Side chains at the interface of a minibinder and an HPt domain protein

Our target was an HPt domain-containing protein from Bacteroidota, or possibly one domain of it: MNADGKMTYIDLTNLKAISRDDSARMHKYLVQFEHLIPERTHQLEKALTDQNRLRIRQILHKMSPQLQFFGIQNIMVTVQRLEFEYETMSLLELEQLVNEIIVKLQGALFEVSEYIRLHFK

The starting design was a 63-residue minibinder: LSPGKTKEQIRDELTDILSKLGYDVIKLWKESDGSEEDKKILNIGFDAIYKLMGILFALSGIN

Folding the sequences together gives this model.
Amino acid sequence: MNADGKMTYIDLTNLKAISRDDSARMHKYLVQFEHLIPERTHQLEKALTDQNRLRIRQILHKMSPQLQFFGIQNIMVTVQRLEFEYETMSLLELEQLVNEIIVKLQGALFEVSEYIRLHFK
Amino acid sequence: LSPGKTKEQIRDELTDILSKLGYDVIKLWKESDGSEEDKKILNIGFDAIYKLMGILFALSGIN
Repeated sequence: MNADGKMTYIDLTNLKAISRDDSARMHKYLVQFEHLIPERTHQLEKALTDQNRLRIRQILHKMSPQLQFFGIQNIMVTVQRLEFEYETMSLLELEQLVNEIIVKLQGALFEVSEYIRLHFK
Repeated sequence: LSPGKTKEQIRDELTDILSKLGYDVIKLWKESDGSEEDKKILNIGFDAIYKLMGILFALSGIN
């Protein structure tokens, strides 16, 4: 989170719209997303270690709506590429793209946690 | 329920529905000129997204 409250990894514009300006709705889903990220990150790391390309695709597909509504910057291009090309891309490229996603999820986790701390506690 | 449909398949189908609904509603929102008719449609669409996302969190074991 930068000095003027703008976030690098997360854009909450969509979440605010679907919450219809209700603070309790925002808080509930931000907390739920904060819990989801570590679980999905661990699953992605294990699937990558196992070279389980189908599992990587399944994990990302399950997350896609949450990634869209929590507005993680620039992640959807990478996710869509993995969803379409996971069977044929090189192992090196697969690892690069999955690790890019994990970095963005870690950044998003930090920003969600800070947003909750600043606005709801 | 349909024969051969597992809980995991139902979760995947609901994920697909939310993705498609979310994309269309957000696109309508961003392209809207702010008319009152669009606001009514968008209020309904956002509520549907909110509820579907709640179902997906619950199916993931996240309260």

The site lay mostly on the target's helices, with Ile18, Tyr29, Pro65 and Phe69 offering nonpolar surface among charged residues such as Arg20 and Lys62. The binder covered it with two helices and a short tail. Every structure and outcome here was computed, and none was measured at the bench. Each step was made on the working design, the best so far, and compared with it. Only swaps predicted to improve it were carried forward.

We began with glutamate in place of Tyr23, a residue on the binder's first helix that only grazed the target's Gln68. The swap seemed not to matter for predicted binding. Glutamate stayed just as peripheral, which probably explains why.

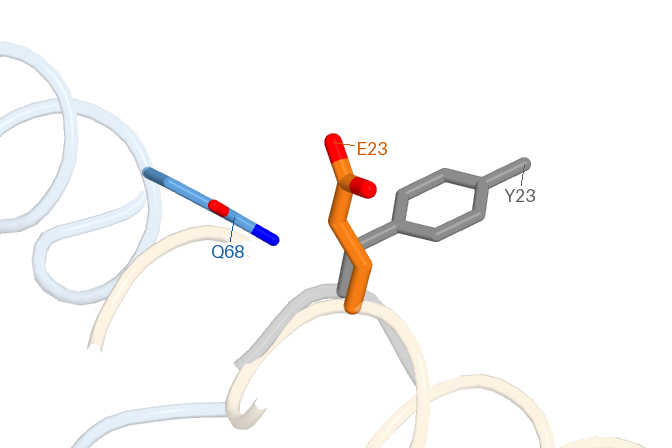
Glutamate (orange) in place of Tyr23 (gray), with the target's Gln68 (blue). In every panel, a dashed line is a polar contact in that particular model; the text goes by what most predictions agree on, which may be fewer bonds.

Next came isoleucine in place of Met53, which reached from the second helix to the target's Tyr29, Phe69 and Phe70. The prediction was a loss of affinity, and the binder could not be placed reliably. A shorter, branched side chain may fit among those rings less well than flexible methionine.

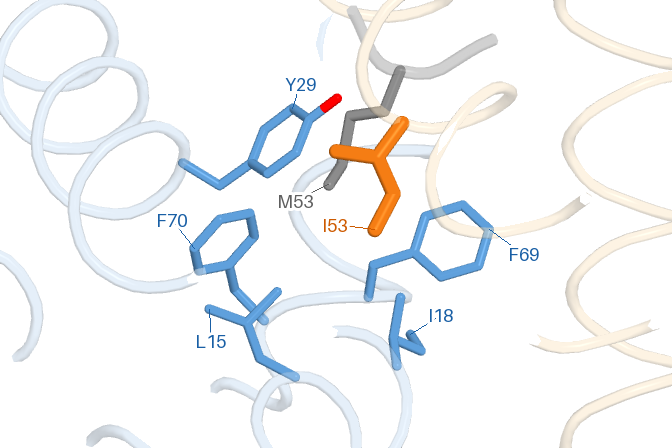
Isoleucine in place of Met53, with the target's Tyr29, Phe69 and Phe70.

Back at the glancing contact with the target's Gln68, phenylalanine went in place of Tyr23. Computed binding held about steady. The new ring rested against the target's Pro65, Gln68 and Phe69, but the added contact brought no evident benefit, and tyrosine stayed.

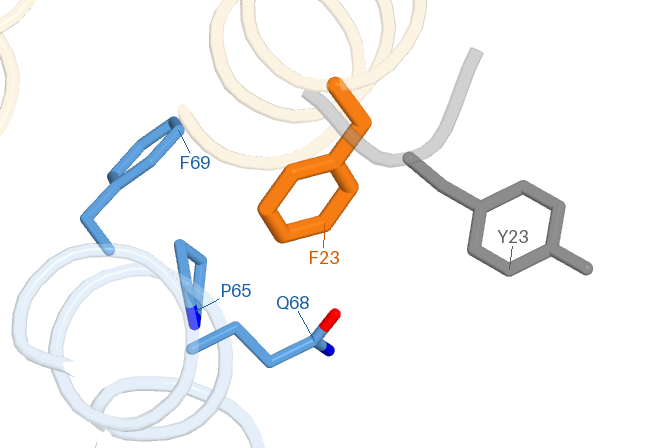
Phenylalanine in place of Tyr23, with the target's Pro65, Gln68 and Phe69.

On the second helix, glutamine went in place of Asn43, which scarcely reached the target's Arg20. This binder was predicted to be on par with the working design. The longer side chain lay against Arg20, while the binder's Met53 lost touch with the target's Phe70.

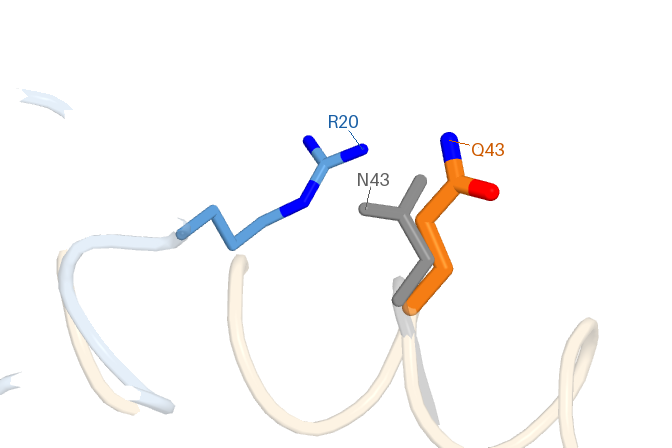
Glutamine in place of Asn43, with the target's Arg20.

Then came tyrosine in place of Phe46, a second-helix ring nestled against the target's Ala17, Ile18 and Arg20. Following this swap, the binder was expected to bind more weakly, and its position became uncertain. Tyrosine adds only a hydroxyl, so this spot may lack either the room or a polar partner for one.

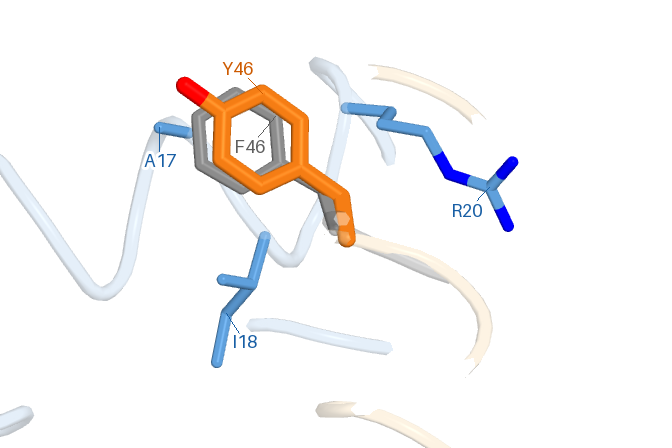
Tyrosine in place of Phe46, with the target's Ala17, Ile18 and Arg20.

Against the same patch, the next step put asparagine in place of Phe46. That seemed to hurt predicted binding and left no trustworthy complex. A small polar amide presumably could not cover the surface the ring had covered.

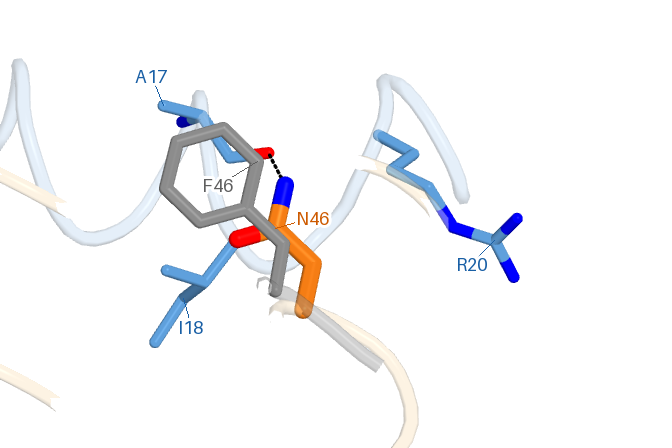
Asparagine in place of Phe46, with the target's Ala17, Ile18 and Arg20.

Valine in place of Phe46 then came together with tyrosine in place of Phe57, which lay farther along the helix against the target's Tyr29, Gln32, Phe33, Leu36 and Gln66. The calculation pointed to a large affinity loss, with no dependable arrangement of the chains. Losing the ring at 46 was a plausible cause, but this step could not separate the swaps.

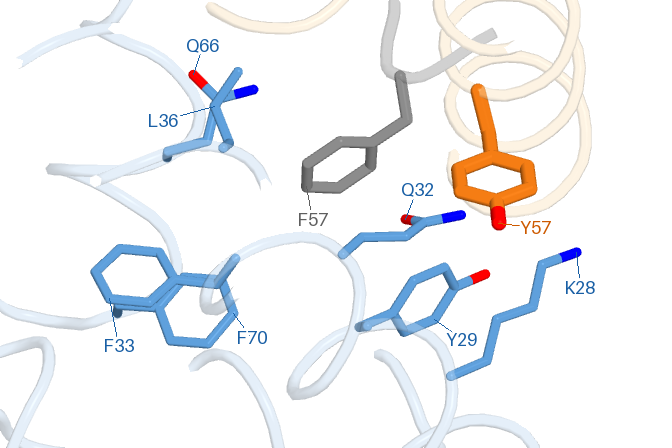
Tyrosine in place of Phe57, with the target's Tyr29, Gln32, Phe33, Leu36 and Gln66.

Tryptophan went in place of Asn43, the residue that just brushed the target's Arg20. Modelled binding stayed roughly level. Like glutamine, the large ring leaned on Arg20 without a clear benefit, suggesting a tolerant position at the rim.

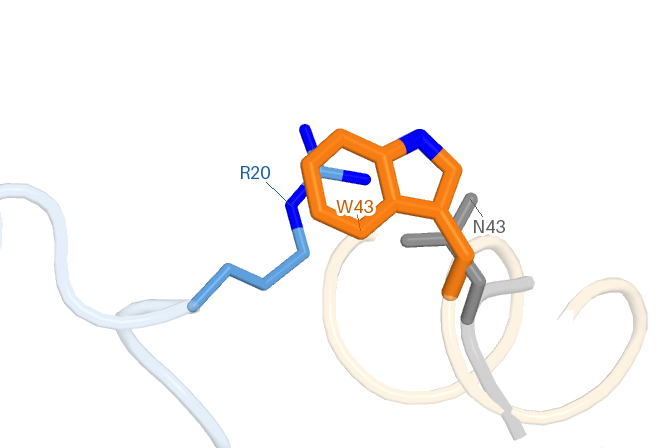
Tryptophan in place of Asn43, with the target's Arg20.

Lysine in place of Met53 took us back among the target's Tyr29, Phe69 and Phe70. The binder was predicted to be far looser, and its placement was unresolved. Lysine is long and flexible like methionine, but burying its charge there probably cost too much.

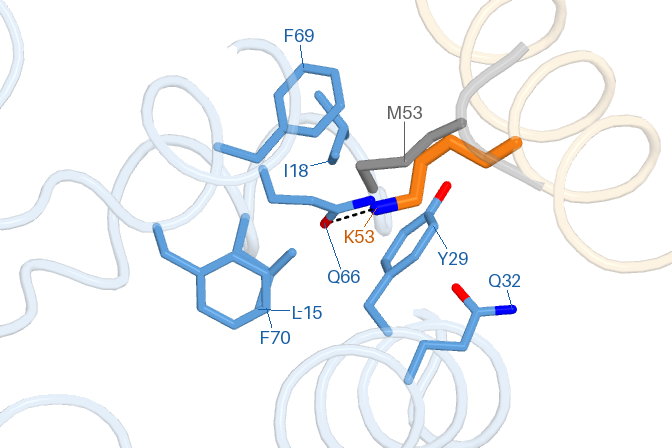
Lysine in place of Met53, with the target's Tyr29, Phe69 and Phe70.

A helical turn away, leucine went in place of Tyr50, which touched the target's Arg25 and Tyr29 and had a backbone hydrogen bond with the latter. Following this swap, the binder was expected to bind more strongly, and it became the working design. Leucine still touched both residues and also reached the target's Ile18, perhaps a better nonpolar fit. The gain came even though the binder's Gly54 and Phe57 lost contacts with the target's Tyr29, and its Met53 with the target's Phe70.

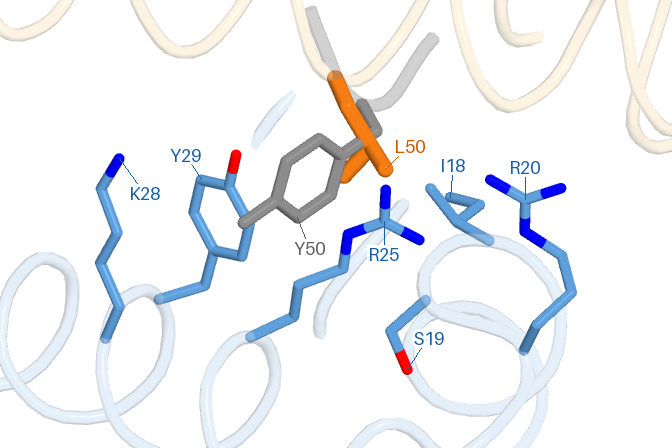
Leucine in place of Tyr50, with the target's Ile18, Arg25 and Tyr29.

The next step put lysine in place of both Glu8 and Phe46. Glu8, on the first helix, had formed a salt bridge with the target's Lys62, and Phe46 still covered its usual patch. The pair seemed to hurt predicted binding badly, and no reliable complex emerged. One lysine may have repelled Lys62 while the other put charge on a nonpolar surface, but neither was tested alone.

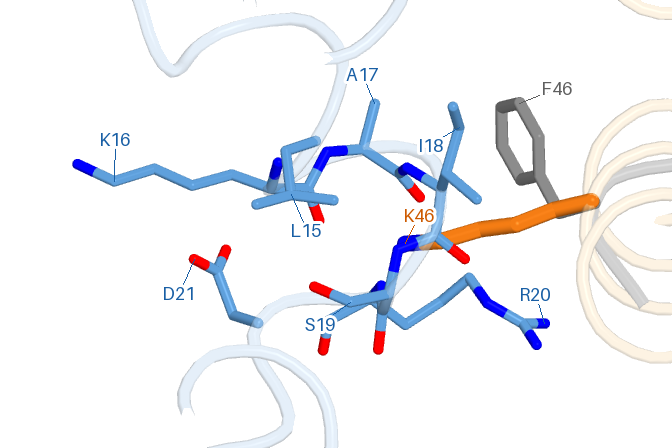
Lysine in place of Phe46, laid onto the earlier design's pose, with the target's Ala17, Ile18 and Arg20.

Tryptophan in place of Phe46 was then paired with glutamate in place of Asp47, its neighbor, which made a salt bridge with the target's Arg20. The calculation flagged an affinity loss and left the binder's position in doubt. Either larger side chain might have crowded that corner.

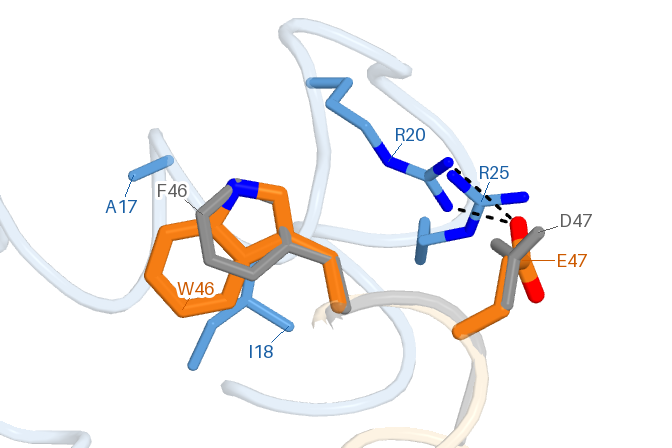
Tryptophan in place of Phe46 and glutamate in place of Asp47, with the target's Ala17, Ile18, Arg20 and Arg25.

Tryptophan then went in place of Phe46 by itself. Computed binding deteriorated, so this swap alone was enough for a loss. Tryptophan still met the target's Ala17, Ile18 and Arg20. Elsewhere, the binder's Arg11 came against the target's Lys62, and its Ile26 left the target's Asn14. The larger ring may have nudged the binder out of its best fit.

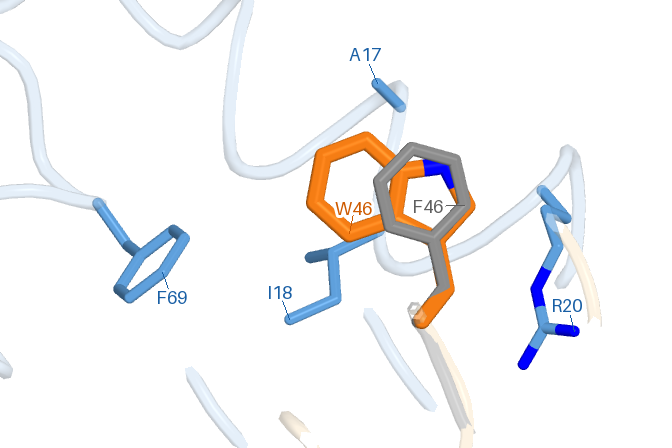
Tryptophan in place of Phe46, with the target's Ala17, Ile18, Arg20 and Phe69.

Next was aspartate in place of Gly54, a second-helix residue with no consistent target contact in the working design. The binder was predicted to be tighter, and the swap was kept. Aspartate formed a salt bridge with the target's Lys28 and a hydrogen bond with its Tyr29, apparently engaging polar partners that glycine had no side chain to reach.

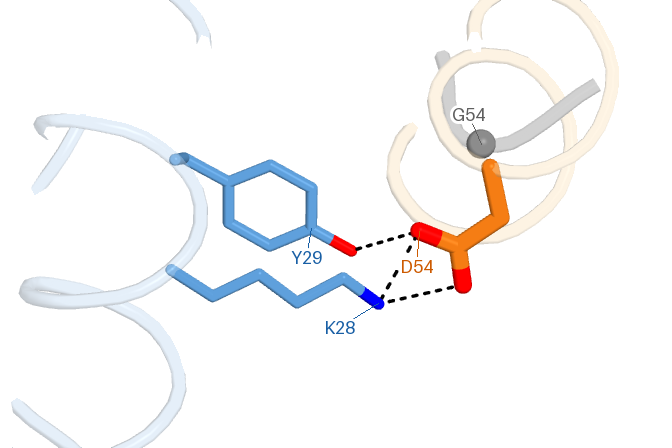
Aspartate in place of Gly54, with the target's Lys28 and Tyr29.

Arginine then went in place of Leu50, which lay against the target's Ile18, Arg25 and Tyr29. The binder was expected to bind about as strongly as before, so leucine stayed. Arginine hydrogen-bonded to the backbone of Ile18, and the binder's Tyr23 and Lys30 gained hydrogen bonds too. But the new charge sat near the positive Arg25, and the binder lost Asp47's salt bridge and Asp54's hydrogen bond. Gains and losses may have cancelled.

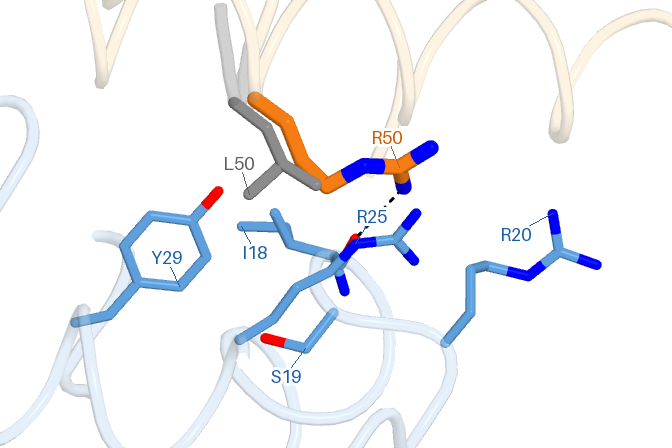
Arginine in place of Leu50, with the target's Ile18, Arg20, Arg25 and Tyr29.

Isoleucine in place of Phe46 returned us to the target's Ala17, Ile18 and Arg20. It seemed to hurt predicted binding severely. Isoleucine touched Ile18 and Arg20 but missed Ala17, although the binder's Phe57 picked up the target's Gln66. Being nonpolar was apparently not enough without the ring's reach and flat shape.

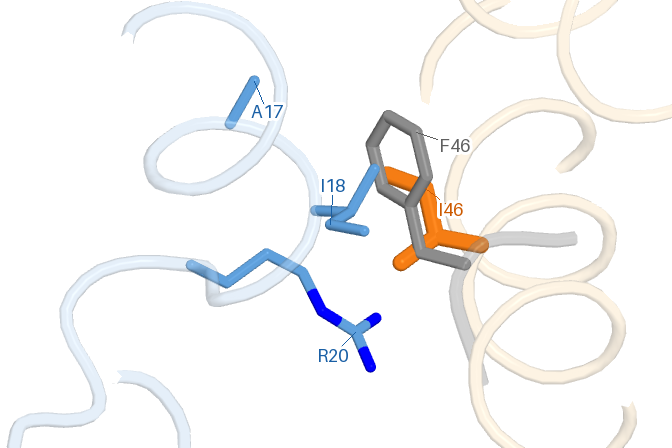
Isoleucine in place of Phe46, with the target's Ala17, Ile18 and Arg20.

Valine in place of Leu18 came together with tyrosine in place of Phe57. The first-helix leucine had rested on the target's Pro65 and Phe69, and the phenylalanine by now on its Gln32. The calculation indicated an affinity gain, and both swaps were kept. Valine held the same contacts, while tyrosine lay along the target's Gln32, His35 and Leu36 and hydrogen-bonded to His35. The binder's Glu8 regained its bridge to the target's Lys62, and its Ser19 and Tyr23 gained backbone hydrogen bonds with the target's Gln68. The hydroxyl may have helped, but neither swap could be credited alone.

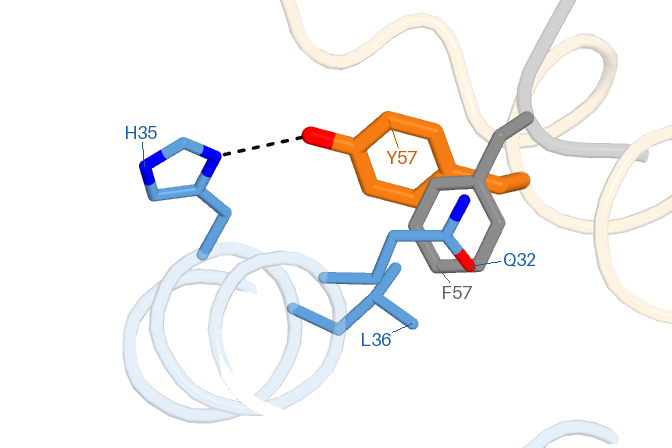
Tyrosine in place of Phe57, with the target's Gln32, His35 and Leu36.

On the first helix, glutamate went in place of Arg11, which had started near the target's Lys62 but now made no lasting contact. Computed binding improved, and the swap was kept. Glutamate formed salt bridges with the target's Arg40 and Lys62, and the binder's Glu8 added one with the target's Arg55. A negative charge probably suited this basic patch better than a positive one.

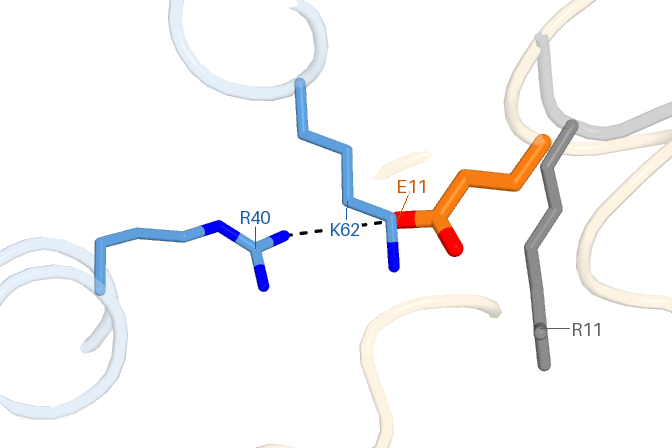
Glutamate in place of Arg11, with the target's Arg40 and Lys62.

The best design overall carried Glu11, Val18, Leu50, Asp54 and Tyr57. It had a confidently modelled interface and was predicted to bind far better than the start: LSPGKTKEQIEDELTDIVSKLGYDVIKLWKESDGSEEDKKILNIGFDAILKLMDILYALSGIN

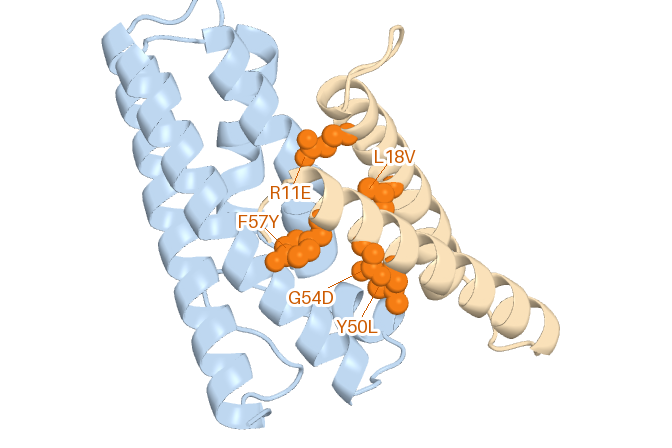
The final complex, with the target pale blue, the binder pale orange and the side chains that differ from the start as orange spheres.

So what did this target want from a binder? The predictions favored a closely fitted nonpolar center: phenylalanine at 46 against the target's Ala17 and Ile18, methionine at 53 against its Tyr29 and Phe69, and leucine over tyrosine at 50, where arginine did about as well. Around that center they favored acidic side chains, with 8 and 11 facing the target's Arg40, Arg55 and Lys62, 47 facing its Arg20, and 54 facing its Lys28, although only 11 and 54 were tested singly. Tyrosine at 57 and valine at 18 were favored as a pair, while the swaps at 23 and 43 made little difference. The predictions argued against branching or charge at 53, and against every variant tried that gave up phenylalanine at 46.